Target, an acetyltransferase from Cyanophyceae (possibly one domain of the protein): MMTSEIIQLEKSQIDKASQILATAFNQDPFFQHVLPQEGKDKLLYGLWKNILRYCQPHHSTYTTPELKGIAVWIPPADYPINPLRFLLAGFYKLPFQIGLKRMRNFSVFRLLEKYHKQDMSVPHWYLLGLGVSPDYQGQGIGGSLIQPILKQADEQGLPCYLETDTHGAVRFYQRHGFEILRVGEEPVQFWTMKREPRISNNPGT

Starting binder, a 113-residue nanobody: EVQLVESGGGVVQPGGSLRLSCVASRITFSDYSFAWYRQTPGNQRDWLATIQRTGGGLYADSVKGRFTVSRDNAKNTVYLQMNSLRPEDTALYYCRDLLYSYWGQGTLVTVSS

Folding the sequences together gives this model.
């Protein structure tokens, strides 16, 4: 099988990548719950742009040459997320964009961080987001996008961690060696998952 | 549509042991992870342990070292071995499938002298 070519996202590609991610997450249960229906697409674009700007200096965001999908990682050295850098990436605007009442819906990030800290006491790779353009879904692109870091994590002997909020995503991650740790309920159901490093199958170093 | 049936609850003295069982049906059991929870009156269900598809276990600090989760894929059964039981372990114990979040009906454990 020929694997898709996977490259690092360049700073100049952030706007296009943000649009791909906004489209990929349009039907995501969390964003459907917490964002207003009016203007949701613009808000999703802005949220992913802020995330990609925050993560750009880590050099751990992957895509295909055609921008069919995006995988956004936080390396072990860059976890936990720096609150000041996070705000300065553009998140200081969010209360003004959605209102203070809707900001309460983002309290789930406190629970996510609690589980993350409790369950991951060692250095690890954190998959912050994975989105594939709807036009290219079902072609194995999501699996190809995460392989560069899964291979590096195995070579380093490090686990990987993520949160997700759809059954399909849980099954996808299980096929890639992630196992469920916990299930949370608020504001929507979500799963936390961990992948242990694999030593056996020579990754071709 | 997953069906989970817990059993093995009962009355036990402090320091005693008990093994709970959870039989799962209407699924391909080996594809699922499960967890054990417990609930006291007026409180939310507390997570105790996860048994992963691969047989790996994760435990809450309150039960680590005393409780062991395991699975027997041939019997479609998840177990919770509870040792060194304390009165504060008295609760209704549930198993839960972690993919679709079906719950069993629970089995009561009472630890008292």
């Amino acid at each position: 099988m020929m694997t898709s070519e996977i490259i690092q996202l360049e700073k100049s590609q952030i706007d296009k990548a943000s649009q791909i991610l906004a489209t990929a997450f349009n039907q995501d249960p969390f964003f459907q719950h917490v964002l207003p229906q009016e203007g949701k697409d613009k808000l999703l674009y802005g949220l992913w742009k802020n995330i990609l700007r925050y993560c750009q200096p880590h050099h751990s965001t992957y895509t295909t040459p055609e921008l069919k999908g995006i995988a956004v990682w936080i390396p072990p050295a860059d976890y936990p997320i720096n609150p000041l850098r996070f705000l300065l990436a553009g998140f200081y605007k969010l209360p003004f964009q959605i209102g203070l009442k809707r900001m309460r819906n983002f309290s789930v990030f406190r629970l996510l961080e609690k589980y993350h800290k409790q369950d991951m006491s060692v250095p690890h790779w954190y998959l912050l987001g994975l989105g594939v353009s709807p036009d290219y879904q079902g072609q194995g692109i999501g699996g190809s996008l995460i392989q560069p870091i899964l291979k590096q994590a195995d070579e380093q002997g490090l686990p990987c961690y993520l949160e997700t909020d759809t059954h399909g995503a849980v099954r996808f991650y299980q096929r890639h060696g992630f196992e469920i740790l916990r299930v949370g309920e608020e504001p929507v159901q979500f799963w936390t998952m961990k992948r242990e490093p694999r030593i056996s199958n020579n990754p071709g170093t | 549509e997953v069906q989970l049936v817990e059993s093995g609850g009962g009355v036990v003295q402090p320091g005693g042991s008990l093994r709970l069982s959870c039989v799962a049906s209407r699924i391909t059991f080996s594809d699922y992870s499960f967890a054990w929870y417990r609930q006291t009156p007026g409180n939310q269900r507390d997570w105790l342990a996860t048994i992963q598809r691969t047989g790996g276990g994760l435990y809450a600090d309150s039960v680590k070292g005393r409780f062991t989760v395991s699975r027997d894929n041939a019997k479609n059964t998840v177990y919770l071995q509870m040792n060194s039981l304390r009165p504060e372990d008295t609760a209704l114990y549930y198993c839960r499938d972690l993919l679709y979040s079906y719950w069993g009906q629970g089995t009561l454990v009472t630890v008292s002298s």

The site centers on a strand of the target running from Glu179 to Val183. Around it lie Trp191 in another strand, loop residues Glu185 and Gln189, and a helical patch formed by His167, Val170, Arg171 and Gln174. The nanobody starts with its CDR2 loop at the Glu179 end of the strand and its CDR3 loop reaching from the helix to Glu185. Numbering is sequential along each chain and follows no antibody scheme.

Every structure and outcome here comes from prediction, and none is a laboratory measurement. Each round alters the incumbent, the best design so far, and is judged against it.

## Round 1: Y100D

Q: What does Y100D, in CDR3, do to the starting design?

A: It ranks higher, and becomes the incumbent. The binder's Tyr100 rests against the target's His167 and hydrogen-bonds to Arg171, whereas Asp100 only grazes His167. Losing contacts does not explain a gain. A negative charge may suit the neighborhood of Arg171, though no salt bridge appears.

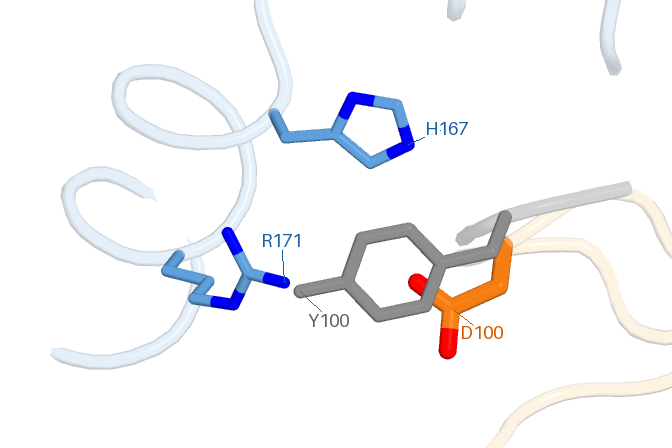
Y100D beside His167 and Arg171, with the old side chain in gray, the new one in orange and target residues in blue. The close-ups each come from a single predicted structure, whose polar contacts are dashed; some don't hold up in repeat predictions, and the text doesn't count them.

## Round 2: R53N/D100R

Q: How does R53N/D100R, spanning CDR2 and CDR3, fare?

A: It ranks far lower, and the model cannot place the binder with confidence. In the incumbent, Arg53 lies against the target's Gln174 and forms a salt bridge with Glu179, which neutral asparagine cannot do. Arg100 also brings positive charge toward the target's Arg171. Either could hurt, and this pair cannot separate them.

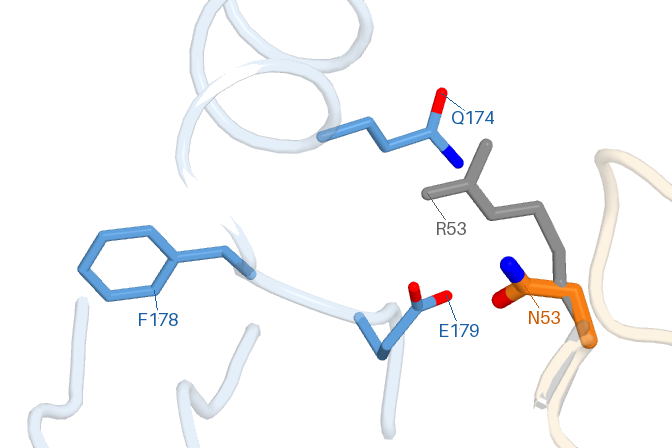
R53N laid onto the earlier design's pose, near target residues Gln174, Phe178 and Glu179.

## Round 3: L98V/L99S

Q: What happens with L98V/L99S in CDR3?

A: The modelled interface deteriorates sharply, leaving no reliable docking position. The incumbent's Leu98 nestles against the target's Ile180 and Val183, and Leu99 against Val170. Their backbones hydrogen-bond to Trp191 and His167, respectively. Valine is shorter than leucine and serine is small and polar, so together they probably leave this hydrophobic surface poorly covered.

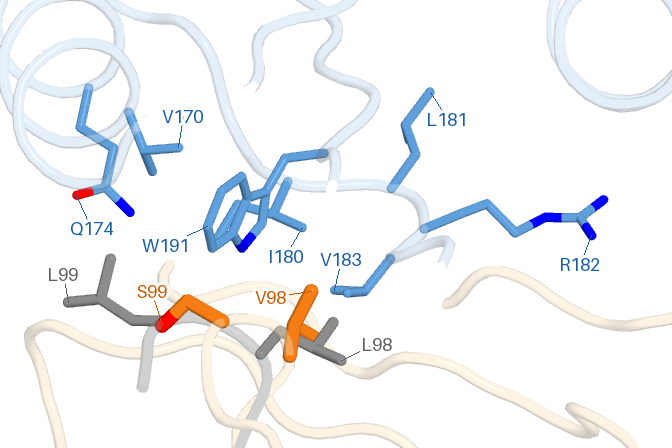
L98V/L99S overlaid on the earlier pose, with target residues including Val170, Ile180, Val183 and Trp191.

## Round 4: L99Y/S101T

Q: Where does L99Y/S101T, also in CDR3, rank?

A: Far below the incumbent, with the binder's placement uncertain. Tyrosine may be too bulky for the space Leu99 occupies beside the target's Val170. Threonine keeps the hydroxyl that Ser101 uses to bond with the target's Gln189, but its extra methyl could disturb the geometry. Neither change can be singled out.

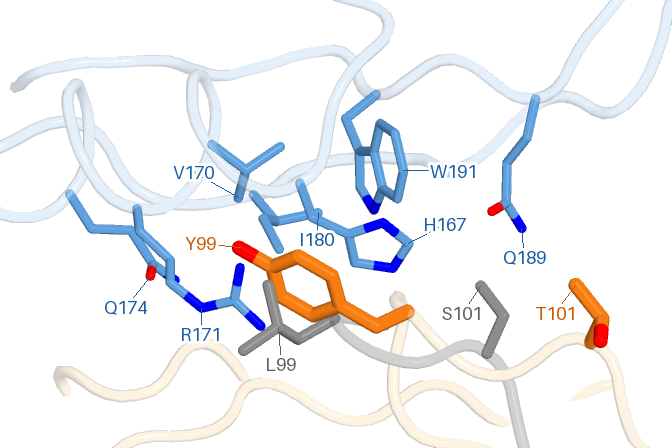
L99Y/S101T set on the earlier pose, with target residues including His167, Val170, Arg171 and Gln189.

## Round 5: R53N

Q: What does R53N do by itself?

A: It is predicted to diminish binding. The salt bridge to the target's Glu179 and the contact with Gln174 disappear, although Asn53 touches Glu179 and bonds to it through its own backbone. The binder's Gln52 shifts its hydrogen bond from the backbone of Ile180 to that of Glu179, and both it and Thr50 gain contact with Leu181.

In this version of the loop, the new contacts apparently do not make up for the arginine. The drop is milder than in round 2, suggesting that D100R added harm there.

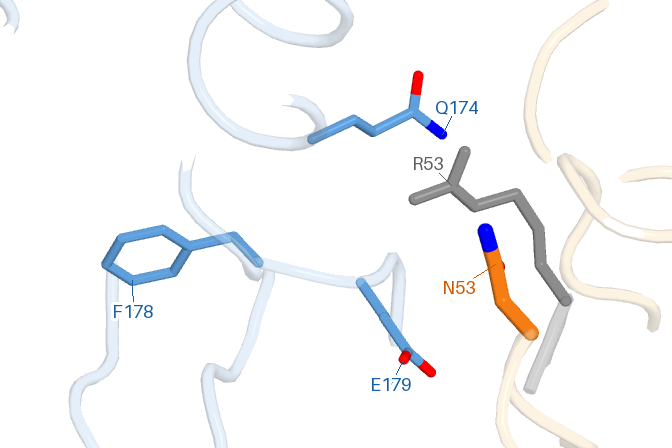
R53N with the target's Gln174, Phe178 and Glu179.

## Round 6: Q52P/T54S

Q: How does the design respond to Q52P/T54S in CDR2?

A: The modelled interface improves, and both changes carry forward. Pro52 still leans on the target's Glu179 but lacks the bond Gln52 made to the Ile180 backbone. Where Thr54 simply touched Glu179, Ser54 hydrogen-bonds to it through both backbone and side chain. The binder's Arg53 gains bonds to the backbones of Gln174 and Phe178, and Thr50 settles against Leu181.

Proline restricts backbone motion and may hold the loop in a useful shape, but the credit belongs to the pair.

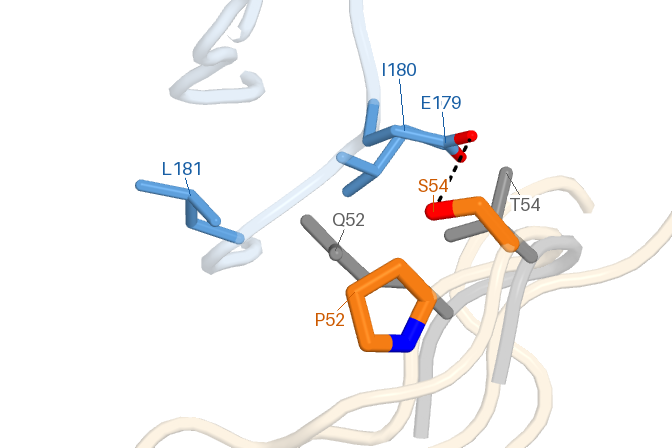
Q52P/T54S alongside target residues Glu179, Ile180 and Leu181.

## Round 7: R53N/G56S

Q: What comes of R53N/G56S in CDR2?

A: This pair is predicted to boost binding, and gives the new incumbent. Asn53 keeps a backbone hydrogen bond to the target's Glu179 but gives up the arginine's salt bridge and its bonds to Gln174 and Phe178. Neither Gly56 nor Ser56 makes lasting contact with the target.

The gains appear in CDR1. The backbone of the binder's Asp31 now bonds to Gln174, while Ser33 touches Ile180 and bonds to its backbone. Removing the long arginine may let CDR1 approach. Since R53N alone ranked lower in round 5, the benefit seems to depend on Ser56, the reshaped Pro52/Ser54 loop, or both.

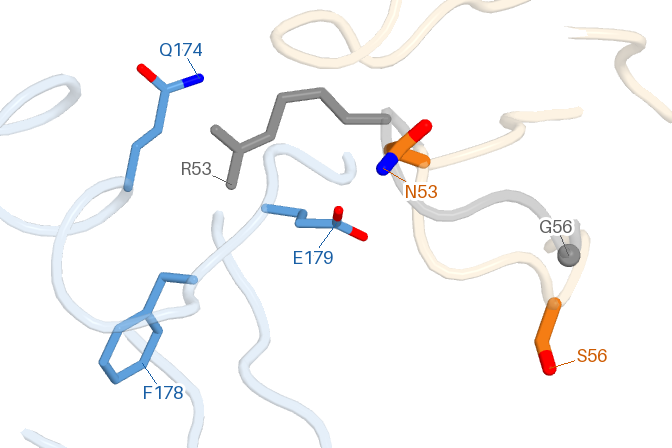
R53N/G56S near the target's Gln174, Phe178 and Glu179.

## Round 8: T50Y

Q: What is the effect of T50Y in CDR2?

A: The design ranks much lower, and its docking becomes uncertain. Thr50 sits against the target's Leu181 and hydrogen-bonds to that residue's backbone. A short side chain suits such a close approach. Tyrosine's hydroxyl lies at the far end of a large ring, so it probably misses the bond and crowds the strand.

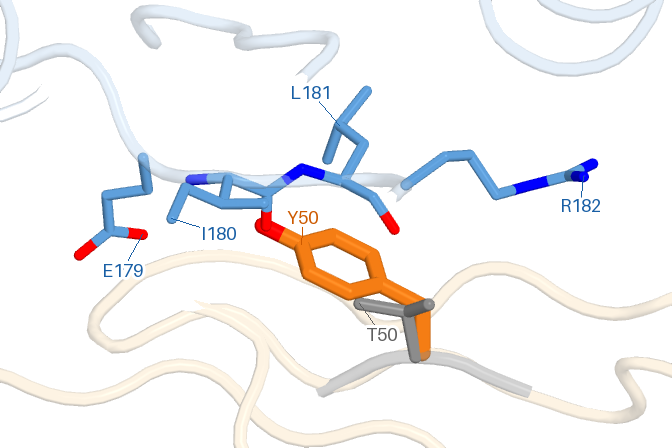
T50Y laid onto the earlier pose, beside the target strand from Glu179 to Arg182.

## Round 9: N53D/D100Y

Q: How does N53D/D100Y, in CDR2 and CDR3, compare?

A: Predicted binding falls steeply. Asp53 retains the backbone bond to the target's Glu179 but puts a negative charge close to that glutamate, where repulsion is likely. Tyr100 restores contact with His167, yet tyrosine already ranked below aspartate here in round 1. Both changes may contribute.

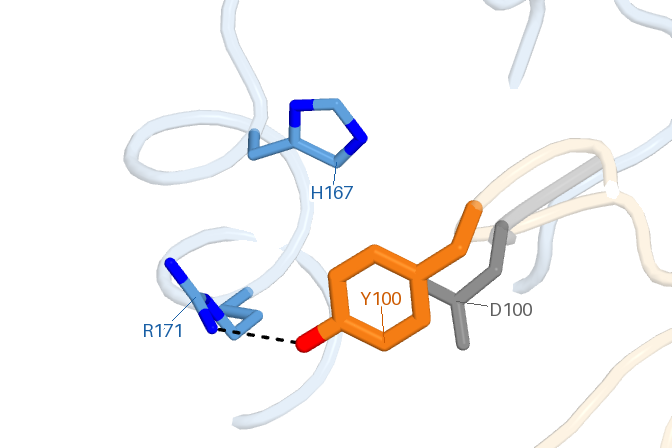
D100Y next to target residues His167 and Arg171.

## Round 10: L98G

Q: What does L98G do in CDR3?

A: It ranks far lower, and no dependable arrangement of the complex emerges. Glycine removes the side chain that covers the target's Ile180 and Val183. Its flexibility may also loosen the backbone that bonds to Trp191. Because this change stands alone, it shows directly that the prediction depends on position 98.

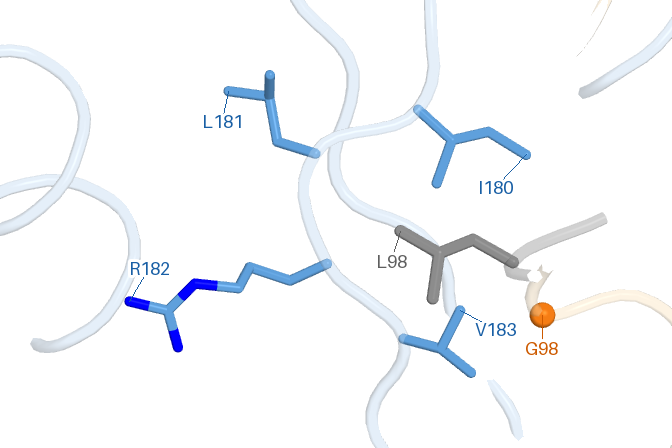
L98G overlaid on the earlier pose, facing the target strand from Ile180 to Val183.

## Round 11: S33D/L58Y

Q: What follows from S33D/L58Y, in CDR1 and CDR2?

A: The modelled interface deteriorates greatly, and the binder has no convincing placement. Ser33 offers its hydroxyl to the backbone of the target's Ile180, whereas aspartate normally cannot donate a hydrogen bond and is costly to bury. Leu58 rests against Leu181 and the helical residue Asp119, where tyrosine may not fit. The individual effects remain unresolved.

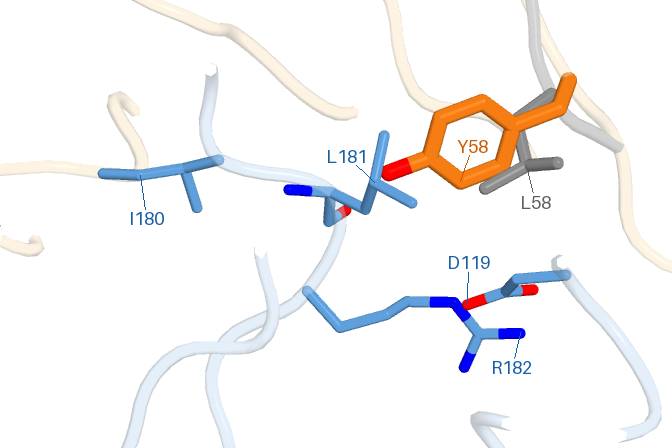
L58Y set on the earlier pose, with the target's Asp119, Ile180, Leu181 and Arg182.

## Round 12: P52I

Q: How does P52I in CDR2 turn out?

A: It ranks lower than the incumbent. Like proline, Ile52 touches the target's Glu179, and the binder's Asn53 gains contact there too. However, Asp31 in CDR1 loses its backbone bond to Gln174. This suggests that proline helps position the surrounding loops, beyond the surface it covers itself.

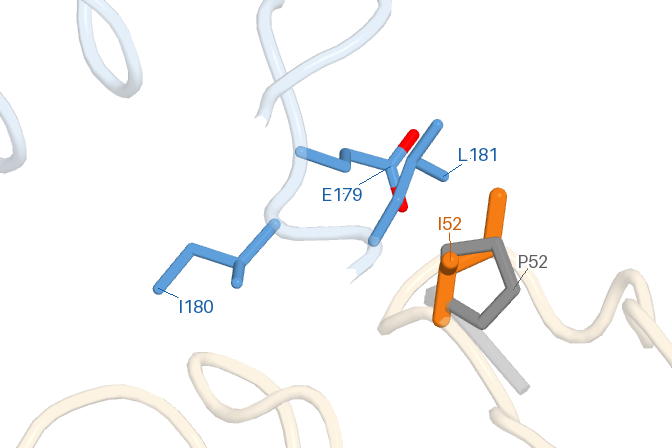
P52I beside target residues Glu179, Ile180 and Leu181.

## Round 13: R96V/L98Y

Q: What is the result of R96V/L98Y in CDR3?

A: A large drop in rank, with the model unsure where the binder sits. Arg96 lies along the target's Val183 and forms a salt bridge with Glu185, and valine has neither its reach nor its charge. Tyrosine meanwhile puts a broad ring where Leu98 fits against Ile180 and Val183. Either could account for the loss.

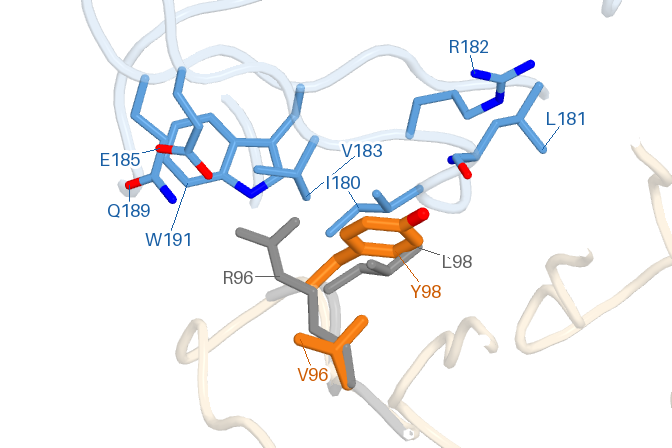
R96V/L98Y laid onto the earlier pose, with target residues including Ile180, Val183, Glu185 and Trp191.

## Round 14: R96P

Q: What happens with R96P, at the base of CDR3?

A: It is predicted to diminish binding severely, and the docking cannot be trusted. Proline cannot pair with the target's Glu185 and is unlikely to reach Val183 as arginine does. It also lacks a backbone NH and may distort the loop. Position 96 matters, though charge and shape are not separated here.

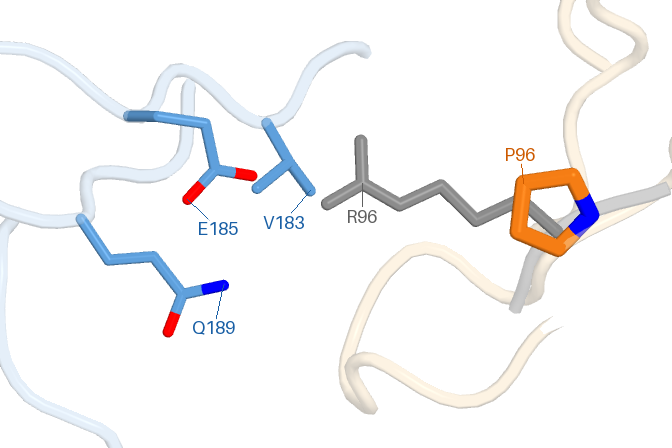
R96P overlaid on the earlier pose, near the target's Val183, Glu185 and Gln189.

## Round 15: S33G/L98I

Q: How does S33G/L98I, in CDR1 and CDR3, fare?

A: It ranks well below the incumbent, by a wide margin, and yields no settled binding position. Glycine removes the Ser33 hydroxyl that bonds to the target's Ile180 backbone. Isoleucine matches leucine in size but branches closer to the backbone, so it may fit Ile180 and Val183 less well. The pair does not reveal which matters more.

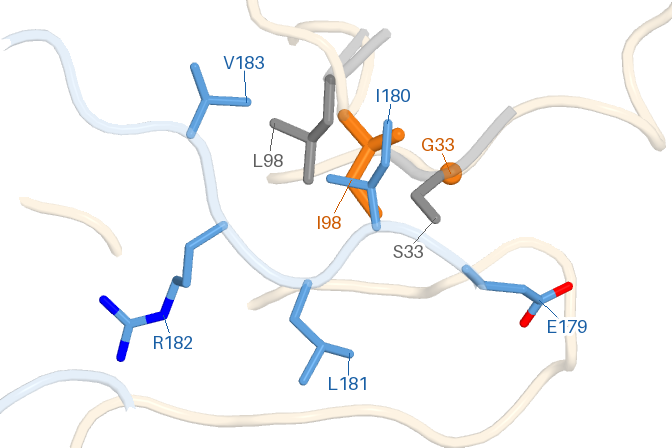
S33G/L98I set on the earlier pose, along the target strand from Glu179 to Val183.

## The final design

The overall best is the round 7 design, carrying Q52P/R53N/T54S/G56S/Y100D. It ranks far higher than the start, and its interface is predicted with confidence.

Final sequence: EVQLVESGGGVVQPGGSLRLSCVASRITFSDYSFAWYRQTPGNQRDWLATIPNSGSGLYADSVKGRFTVSRDNAKNTVYLQMNSLRPEDTALYYCRDLLDSYWGQGTLVTVSS

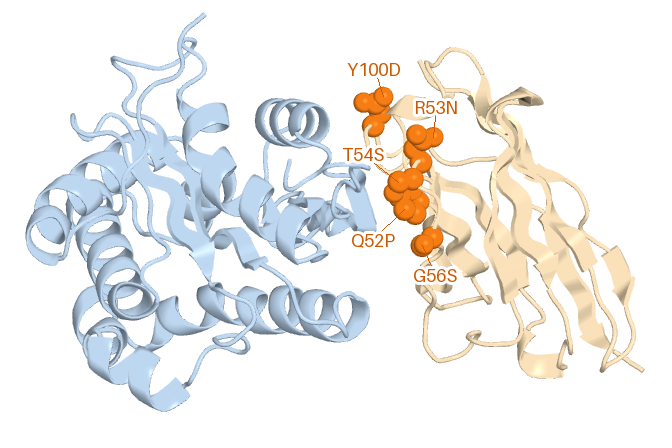
The whole final complex, with the target in pale blue, the binder in pale orange and side chains that differ from the start as orange spheres.

## What this target wants

The predictions favor small hydroxyl-bearing side chains along the target's Glu179–Leu181 stretch. The binder's Ser33 and Thr50 bond to the strand's backbone, and Ser54 bonds to Glu179. Pro52 appears to support this arrangement, while Asn53 is favored only in the company of Pro52, Ser54 and Ser56.

In CDR3, they favor Leu98 against the target's Ile180 and Val183, and Arg96 reaching Glu185. These two and Thr50 each show a large loss when changed alone. Aspartate is preferred at position 100 despite making little contact.

The binder's Leu99 meets Arg171 and Ile180 in the final model, Leu58 meets Asp119 and Leu181, and Ser101 bonds to Gln189. Like Ser33, they were changed only in pairs, so the case for keeping them is less direct. Framework residue Trp47 rests against the target's Arg182 but is untested.

The predictions argue against a large ring at position 50, replacing Arg96, or shrinking or reshaping Leu98. More tentatively, they disfavor negative charge beside the target's Glu179 and positive charge near its Arg171.